# Antibody Fv variants against a DUF3168 protein

The target is a DUF3168 domain-containing protein from Bacteroides thetaiotaomicron.

Target sequence: MSHYEASKEIRGVLLDDASIMEAVGDNVFPLVADEGTEGDYITLQRDGFIQDTTKMGVARRDPYVYVCVVSADSQRSQDIAGLVVKALEGRYTDPEMEIRLEDDTEEYEAGKYIQVMKFLVRL

Starting Fv, with heavy (HC) and light (LC) chains each numbered sequentially: VH: QVQLVQSGAEVKKPGASVKVSCKASGYTFTNLALHWVRQAPGQGLEWMGRIFPKNDLTKYAPRLQDRVTMTRDTSTSTVYMELSSLRSEDTAVYYCARARYLQINYWGQGTTVTVSS VL: DVVMTQSPLSLPVTLGQPASISCKSSQSLDDYLGFNLFNWFQQRPGQSPRRLIYEVSNRDSGVPDRFSGSGSGTDFTLKISRVEAEDVGVYYCMQSDKTPFTFGQGTRLEIK

Here is the predicted structure of the unmutated complex.
């Protein structure tokens, strides 16, 4: 799997998750939400990667994917973020990958609480 | 190997209800949604809805949402689709199907439902 | 609802000749990250549908390489480079980007 496809895989995992679908329905968007979206939503963006160095030089680059939960309610944004972490963290076999939360931050903008989670996808 | 085994053919009168079962095996039943798709004789495919067995969350096609109910029994790894107030145009083969990453890739054998007076 | 429109609806083809089926969606299915939840299915007479192509252009396991898919946005194409007798059946496009999931009307492929 190429490192730039990691966002695609993460979106697929989220959309297969019953708890995520209960919380936000179809509101899982690459980069930006559809215009007119109502309710809570999730966005995701590939941003950066970790370079893995071996004795032969660079072996691979592991991508980061940012997953953002957006809600008008602070507690709701945190609850959904918890569901995201539970859905994503772990080891996978199809495709083969490991997903790990590296960092999270909270932002507030335009009346919305935003949970920003940085996931490392090890290919 | 994934298998979806459906209940047998049914003949119903207009105004009745039908309940079709779909037993899943070869994967963890609660991990993925099951979908229902029907096909009237000589016609194309119509998505009816889906159910997530883990939490009973459903989504129905708007055309059918007033008449369709999907349920599951996690102890038997079985999903049910019930269609009420049957009409002759509900005569069709009803398929259950499993999706992963929102892509249907396994289909049951189909269940023929005939609605006739 | 996303409307999927196939053409042609009936496709008589001489054995060994190419065939092409078009499918147009009423809304863009594109995703700058490569999420193109567009699929092609084949239904042989008397059988359940079988997935041929997923994510626009990926052949499913066991699908011959004479089948290929392409497209983006609202315009998608299934091509069969050399039609064989076993290819007789109805071909459906489907989108699963938005609920309700919707299928094209089907294209009946026949040997003439």
């Amino acid at each position: 799997m190429s490192h730039y496809e990691a966002s695609k895989e993460i979106r697929g995992v989220l959309l297969d998750d019953a708890s995520i679908m209960e919380a936000v329905g179809d509101n899982v968007f690459p980069l930006v939400a559809d215009e007119g979206t109502e309710g809570d939503y999730i966005t995701l963006q590939r941003d950066g990667f970790i370079q893995d160095t071996t004795k032969m030089g660079v072996a691979r680059r592991d991508p980061y994917v940012y997953v953002c939960v957006v809600s008008a309610d602070s507690q709701r944004s945190q609850d959904i973020a918890g569901l995201v972490v539970k859905a994503l963290e772990g080891r996978y076999t199809d495709p083969e990958m490991e997903i790990r939360l590296e960092d999270d931050t909270e932002e507030y903008e335009a009346g919305k609480y935003i949970q920003v989670m940085k996931f490392l996808v090890r290919l | 190997q994934v298998q979806l085994v459906q209940s047998g053919a049914e003949v119903k009168k207009p105004g009745a209800s039908v309940k079709v079962s779909c037993k899943a095996s070869g994967y963890t039943f609660t991990n993925l949604a099951l979908h229902w798709v029907r096909q009237a004789p000589g016609q194309g495919l119509e998505w009816m809805g889906r159910i997530f067995p883990k939490n009973d969350l459903t989504k129905y096609a708007p055309r059918l949402q007033d008449r369709v109910t999907m349920t599951r029994d996690t102890s038997t790894s079985t999903v049910y689709m019930e269609l009420s107030s049957l009409r002759s145009e509900d005569t069709a083969v009803y398929y259950c199907a499993r999706a992963r990453y929102l892509q249907i890739n396994y289909w049951g054998q189909g269940t023929t439902v005939t609605v006739s007076s | 609802d996303v409307v999927m429109t196939q053409s042609p609806l009936s496709l008589p083809v001489t054995l060994g000749q190419p065939a092409s089926i078009s499918c147009k969606s009423s809304q863009s299915l594109d995703d700058y990250l490569g999420f193109n939840l567009f699929n092609w299915f084949q239904q042989r007479p008397g059988q359940s549908p079988r997935r041929l192509i997923y994510e626009v252009s990926n052949r499913d396991s066991g699908v011959p390489d004479r089948f290929s898919g392409s497209g983006s946005g609202t315009d998608f194409t299934l091509k069969i480079s050399r039609v064989e007798a076993e290819d007789v059946g109805v071909y459906y496009c489907m989108q699963s980007d938005k609920t309700p999931f919707t299928f094209g009307q089907g294209t009946r492929l026949e040997i003439k």

All structures and binding effects here are computed predictions, not experimental measurements.

## 1. Candidate LC D31V

Problem: LC D31 forms a salt bridge with target R11 and rests against P30. Does D31V make the predicted association less stable?

Solution: Yes, it becomes less stable, so the starting design stays. Valine cannot be placed reliably, but losing the charge that pairs with R11 is a plausible cause.

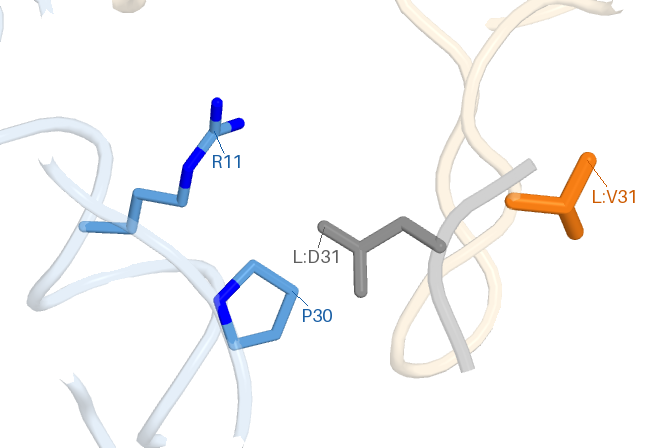
LC D31V near target R11 and P30, with the old side chain gray, the new one orange and target residues blue. Here and below, any dashes link polar atoms that lie close in one sampled model; the text goes by what most predictions agree on, which may be fewer bonds.

## 2. Candidate HC F52Y

Problem: HC F52, in CDR-H2, lies against target A18 and M21. Does F52Y give better predicted affinity than the best design so far?

Solution: Yes, and the change is kept. Tyrosine preserves both contacts and adds a hydrogen bond to the target L15 backbone, the likely source of the gain.

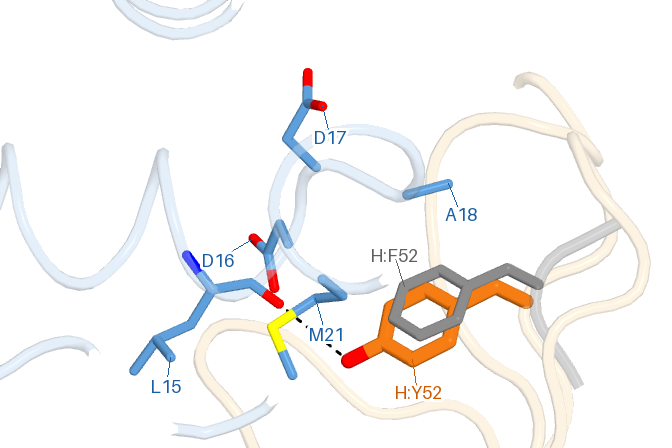
HC F52Y beside target L15, A18 and M21.

## 3. Candidate HC L102N + LC F35L

Problem: HC L102 touches target L15, while LC F35 meets target K8 and R11. Is L102N + F35L enhancing, neutral or detrimental for modelled affinity?

Solution: Strongly enhancing, and both changes carry forward. Each position keeps its partners. Elsewhere, LC D97 gains a salt bridge to target R11, HC R100 loses one to target D94, and HC Y101 shifts its packing from target D16 to E9. A less bulky side chain may let the loops resettle, though this pair alone cannot show which change matters.

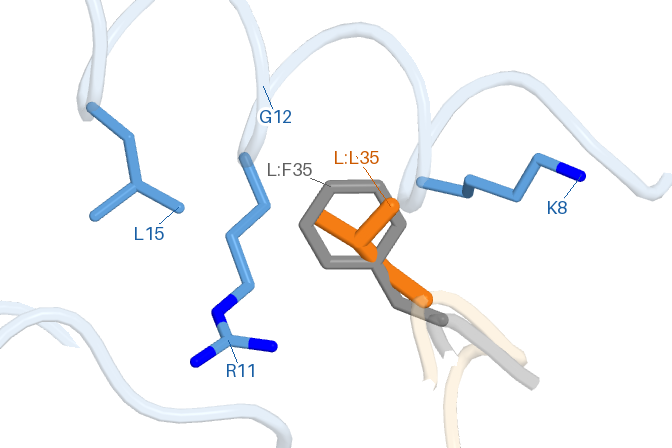
LC F35L beside target K8 and R11.

## 4. Candidate HC R100I + HC Y101R

Problem: In CDR-H3, HC R100 hydrogen-bonds to the target D94 backbone, and HC Y101 spans target E9, G12, V13 and D16. Does R100I + Y101R destabilize the modelled complex?

Solution: Yes, and the pair is dropped. Isoleucine only grazes D16. The new arginine pairs with E9 and bonds to the D94 backbone but leaves V13. The added salt bridge apparently cannot offset the lost packing.

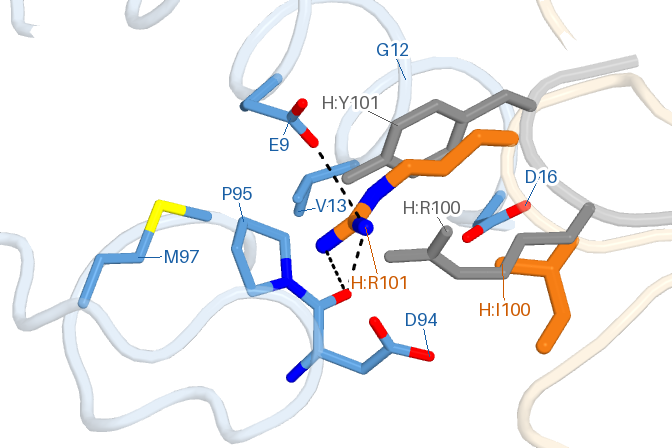
HC R100I + HC Y101R near target E9, V13, D16 and D94.

## 5. Candidate LC D31E

Problem: LC D31, in CDR-L1, contacts target R11 and P30. Does D31E, a longer acid, improve predicted affinity?

Solution: No, it is poorer, so aspartate stays. Glutamate makes no lasting target contact, suggesting that side-chain length matters as well as charge.

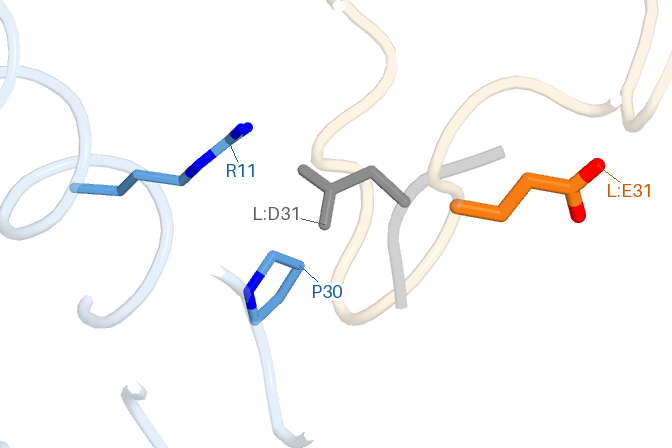
LC D31E near target R11 and P30.

## 6. Candidate LC Y32M

Problem: LC Y32 lies against target P30 and L31. Is Y32M enhancing, neutral or detrimental for computed affinity?

Solution: Neutral, and tyrosine is retained. Methionine touches only L31, so a flexible nonpolar chain seems an adequate substitute in this design.

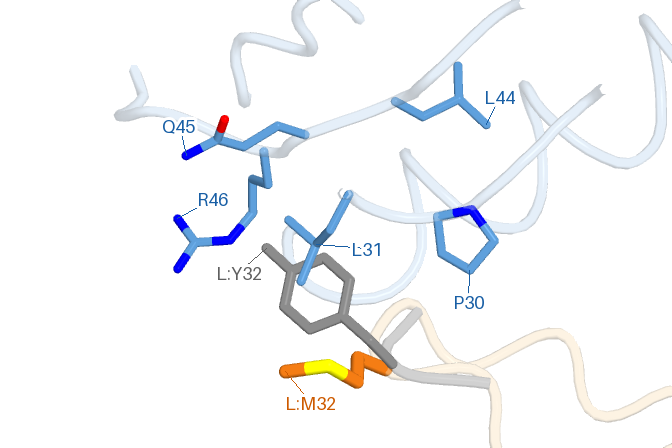
LC Y32M near target P30, L31 and R46.

## 7. Candidate HC Y52V

Problem: HC Y52 bonds to the target L15 backbone and covers D16, A18 and M21. Does Y52V make the predicted association less stable?

Solution: Yes, far less stable, and tyrosine stays. Valine's placement is uncertain, but it has no hydroxyl and is probably too short to cover this patch.

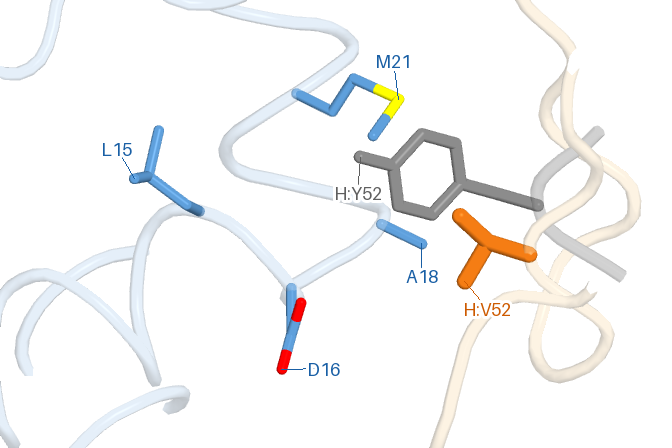
HC Y52V beside target L15, D16, A18 and M21.

## 8. Candidate HC L32N

Problem: HC L32, in CDR-H1, rests on target D16. Does L32N give better expected affinity than the best design so far?

Solution: No, much poorer, so leucine remains. Asparagine hardly reaches D16, and the Fv loses packing against target L15 and L44. Even beside an acid, nonpolar shape seems more useful here than a polar group.

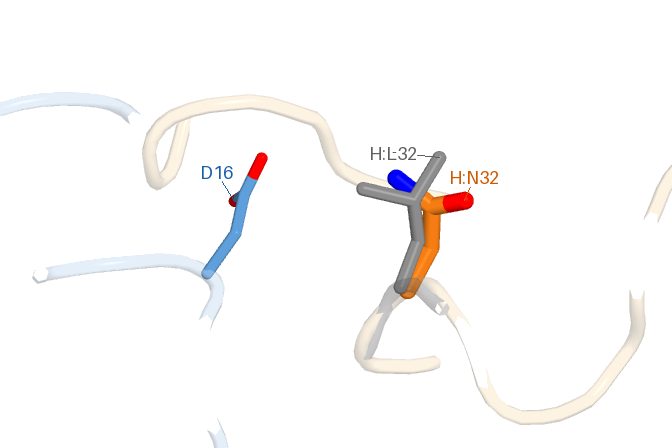
HC L32N beside target D16.

## 9. Candidate HC N102L

Problem: HC N102 touches target L15. Is the reversal N102L enhancing, neutral or detrimental for predicted affinity?

Solution: Neutral, so asparagine stays. Leucine also touches L15, and the tie points to LC F35L as the main source of candidate 3's gain. Salt bridges from HC R50 to target D26 and LC D31 to target R11 disappear at no net cost, so individual contacts do not explain everything.

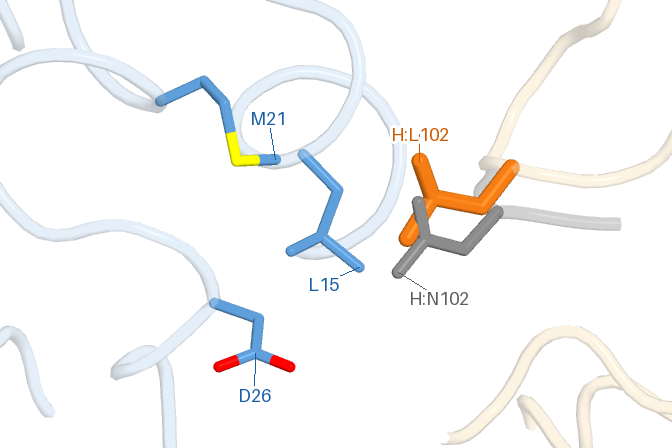
HC N102L near target L15, M21 and D26.

## 10. Candidate HC L57Y

Problem: HC L57, in CDR-H2, sits against target M21 and E22. Does L57Y destabilize the modelled complex?

Solution: No, it becomes more stable, and the change is kept. Tyrosine meets the same helical residues, while HC Y101 regains packing on target D16 and LC Y32 gains hydrogen bonds to the target backbone at L44 and R46. The larger ring may seat the whole Fv better.

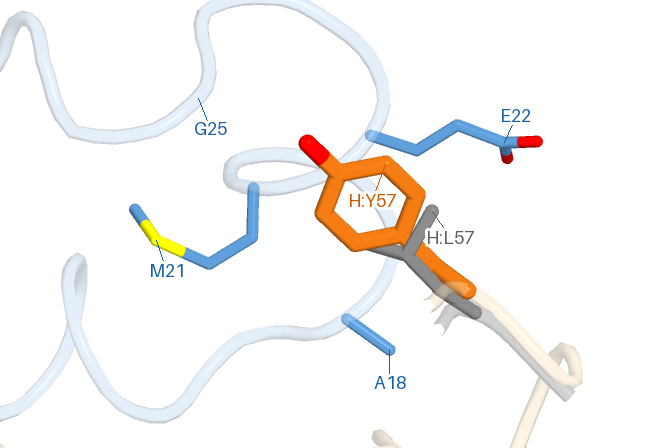
HC L57Y beside target M21 and E22.

## 11. Candidate LC Y32L + LC L35W

Problem: LC Y32 now contacts target P30, L31, L44 and R46, and LC L35 meets target K8 and R11. Does Y32L + L35W improve predicted affinity?

Solution: No, it is poorer, and neither change is kept. LC L32 retains only target L31, while tryptophan still meets K8 and R11. Lost hydrogen bonds, renewed bulk at LC 35, or both could be responsible.

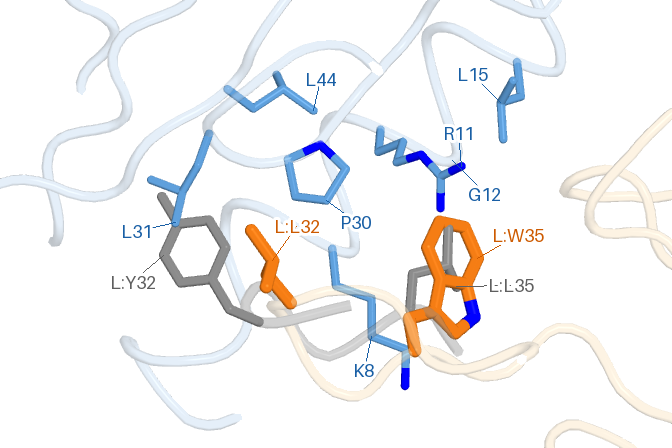
LC Y32L + LC L35W near target K8, R11, P30 and L31.

## 12. Candidate LC D31I

Problem: LC D31 pairs with target R11 and touches P30. Is D31I enhancing, neutral or detrimental for modelled affinity?

Solution: Detrimental, so aspartate stays. Isoleucine finds no steady partner, and neighboring LC Y32 loses hydrogen bonds to target L44 and R46. Aspartate may help position the whole loop.

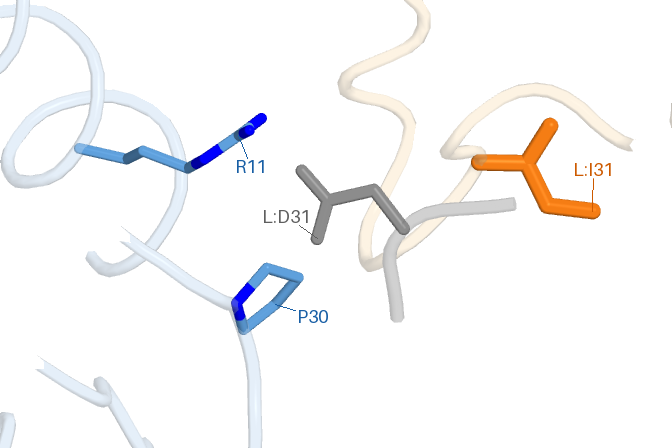
LC D31I near target R11 and P30.

## 13. Candidate HC Y101F

Problem: HC Y101 hydrogen-bonds to target E9 and lies along G12, V13 and D16. Does Y101F make the predicted association less stable?

Solution: Yes, and tyrosine is retained. Phenylalanine preserves the packing and the main-chain bond to D16 but loses the bond to E9, which suggests the hydroxyl itself contributes.

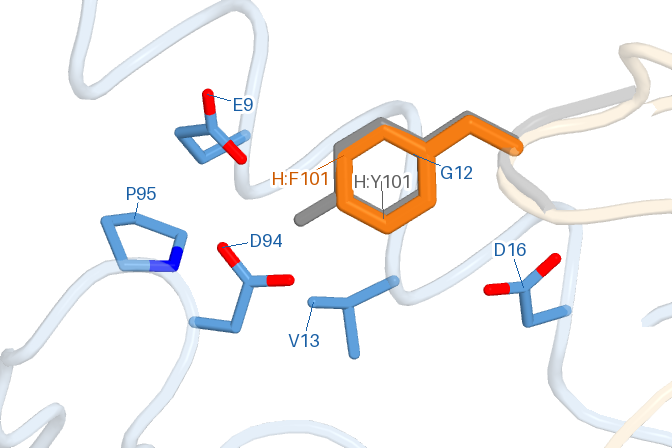
HC Y101F beside target E9, G12, V13 and D16.

## 14. Candidate LC D31S + LC T99V

Problem: LC D31 contacts target R11 and P30, while LC T99, in CDR-L3, hydrogen-bonds to target D26. Does D31S + T99V give better computed affinity than the best design so far?

Solution: No, poorer, and both are dropped. Serine holds no consistent contact, and valine touches D26 without bonding to it. Either lost polar interaction could explain the decline.

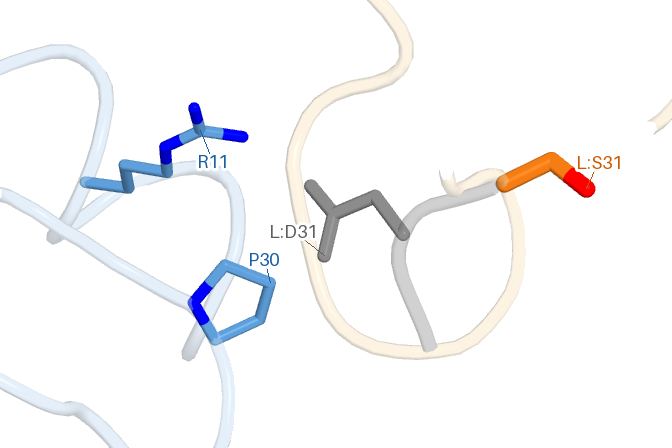
LC D31S near target R11 and P30.

## 15. Candidate HC Y57R

Problem: HC Y57 covers target M21 and E22. Is Y57R enhancing, neutral or detrimental for predicted affinity?

Solution: Strongly detrimental, so tyrosine stays. Arginine touches E22 without forming a salt bridge and loses M21. Leucine and tyrosine both reach that methionine, so covering it probably matters more than offering a complementary charge.

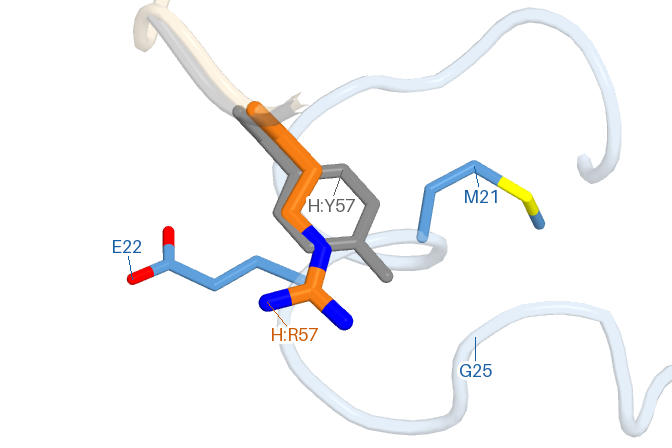
HC Y57R beside target M21 and E22.

## 16. Candidate HC Y52F + LC E55P

Problem: HC Y52 bonds to the target L15 backbone, and LC E55, in CDR-L2, forms a salt bridge with target K8. Does Y52F + E55P destabilize the modelled complex?

Solution: Yes, and neither is kept. Phenylalanine still covers target D16, A18 and M21 but loses the hydrogen bond, while proline makes no lasting contact. Candidate 2 suggests the missing hydroxyl costs something; proline's share is unresolved.

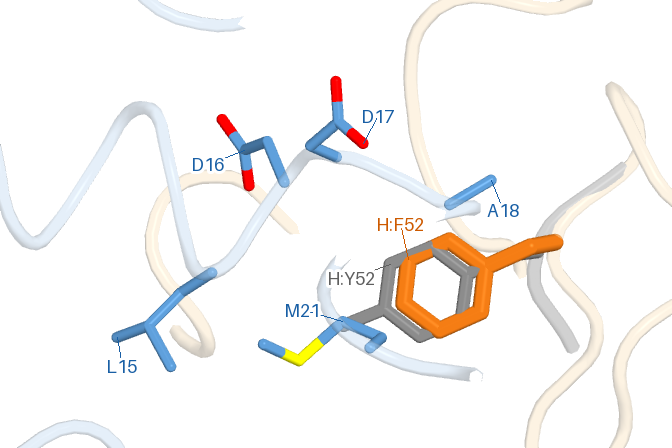
HC Y52F beside target L15, D16, A18 and M21.

## What this target wants from a binder

The best design is candidate 10, carrying HC F52Y + HC L57Y + HC L102N + LC F35L. It is predicted to bind far better than the start, with a confidently modelled interface.

Final sequence: VH: QVQLVQSGAEVKKPGASVKVSCKASGYTFTNLALHWVRQAPGQGLEWMGRIYPKNDYTKYAPRLQDRVTMTRDTSTSTVYMELSSLRSEDTAVYYCARARYNQINYWGQGTTVTVSS VL: DVVMTQSPLSLPVTLGQPASISCKSSQSLDDYLGLNLFNWFQQRPGQSPRRLIYEVSNRDSGVPDRFSGSGSGTDFTLKISRVEAEDVGVYYCMQSDKTPFTFGQGTRLEIK

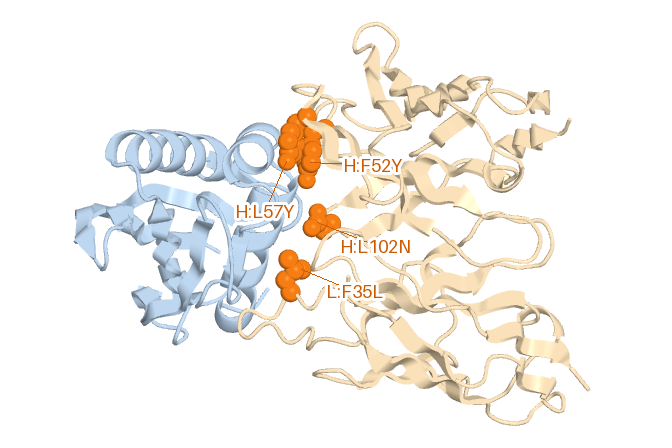
The whole final complex, with the target pale blue, the binder pale orange and side chains that differ from the start as orange spheres.

Along the target's helices, the predictions favor three tyrosines: HC Y52 bonding to the target L15 backbone, HC Y57 covering target M21 and E22, and HC Y101 bonding to target E9. They favor leucine at HC 32, against target D16, and at LC 35, against target K8 and R11. HC 102 accepts asparagine or leucine.

Beside target R11, they favor aspartate at LC 31. LC Y32 reaches the target backbone at L44 and R46, although methionine is tolerated before those bonds appear. Salt bridges from HC R50, LC E55, LC D97 and LC K98 to target D26, K8, R11 and D34, respectively, also line the interface, but none of these Fv residues is changed alone.

The predictions argue against shrinking HC 52, removing the hydroxyl at HC 52 or HC 101, placing asparagine at HC 32 or arginine at HC 57, and making LC 31 longer or nonpolar. Aromatic bulk at LC 35 is probably also best avoided.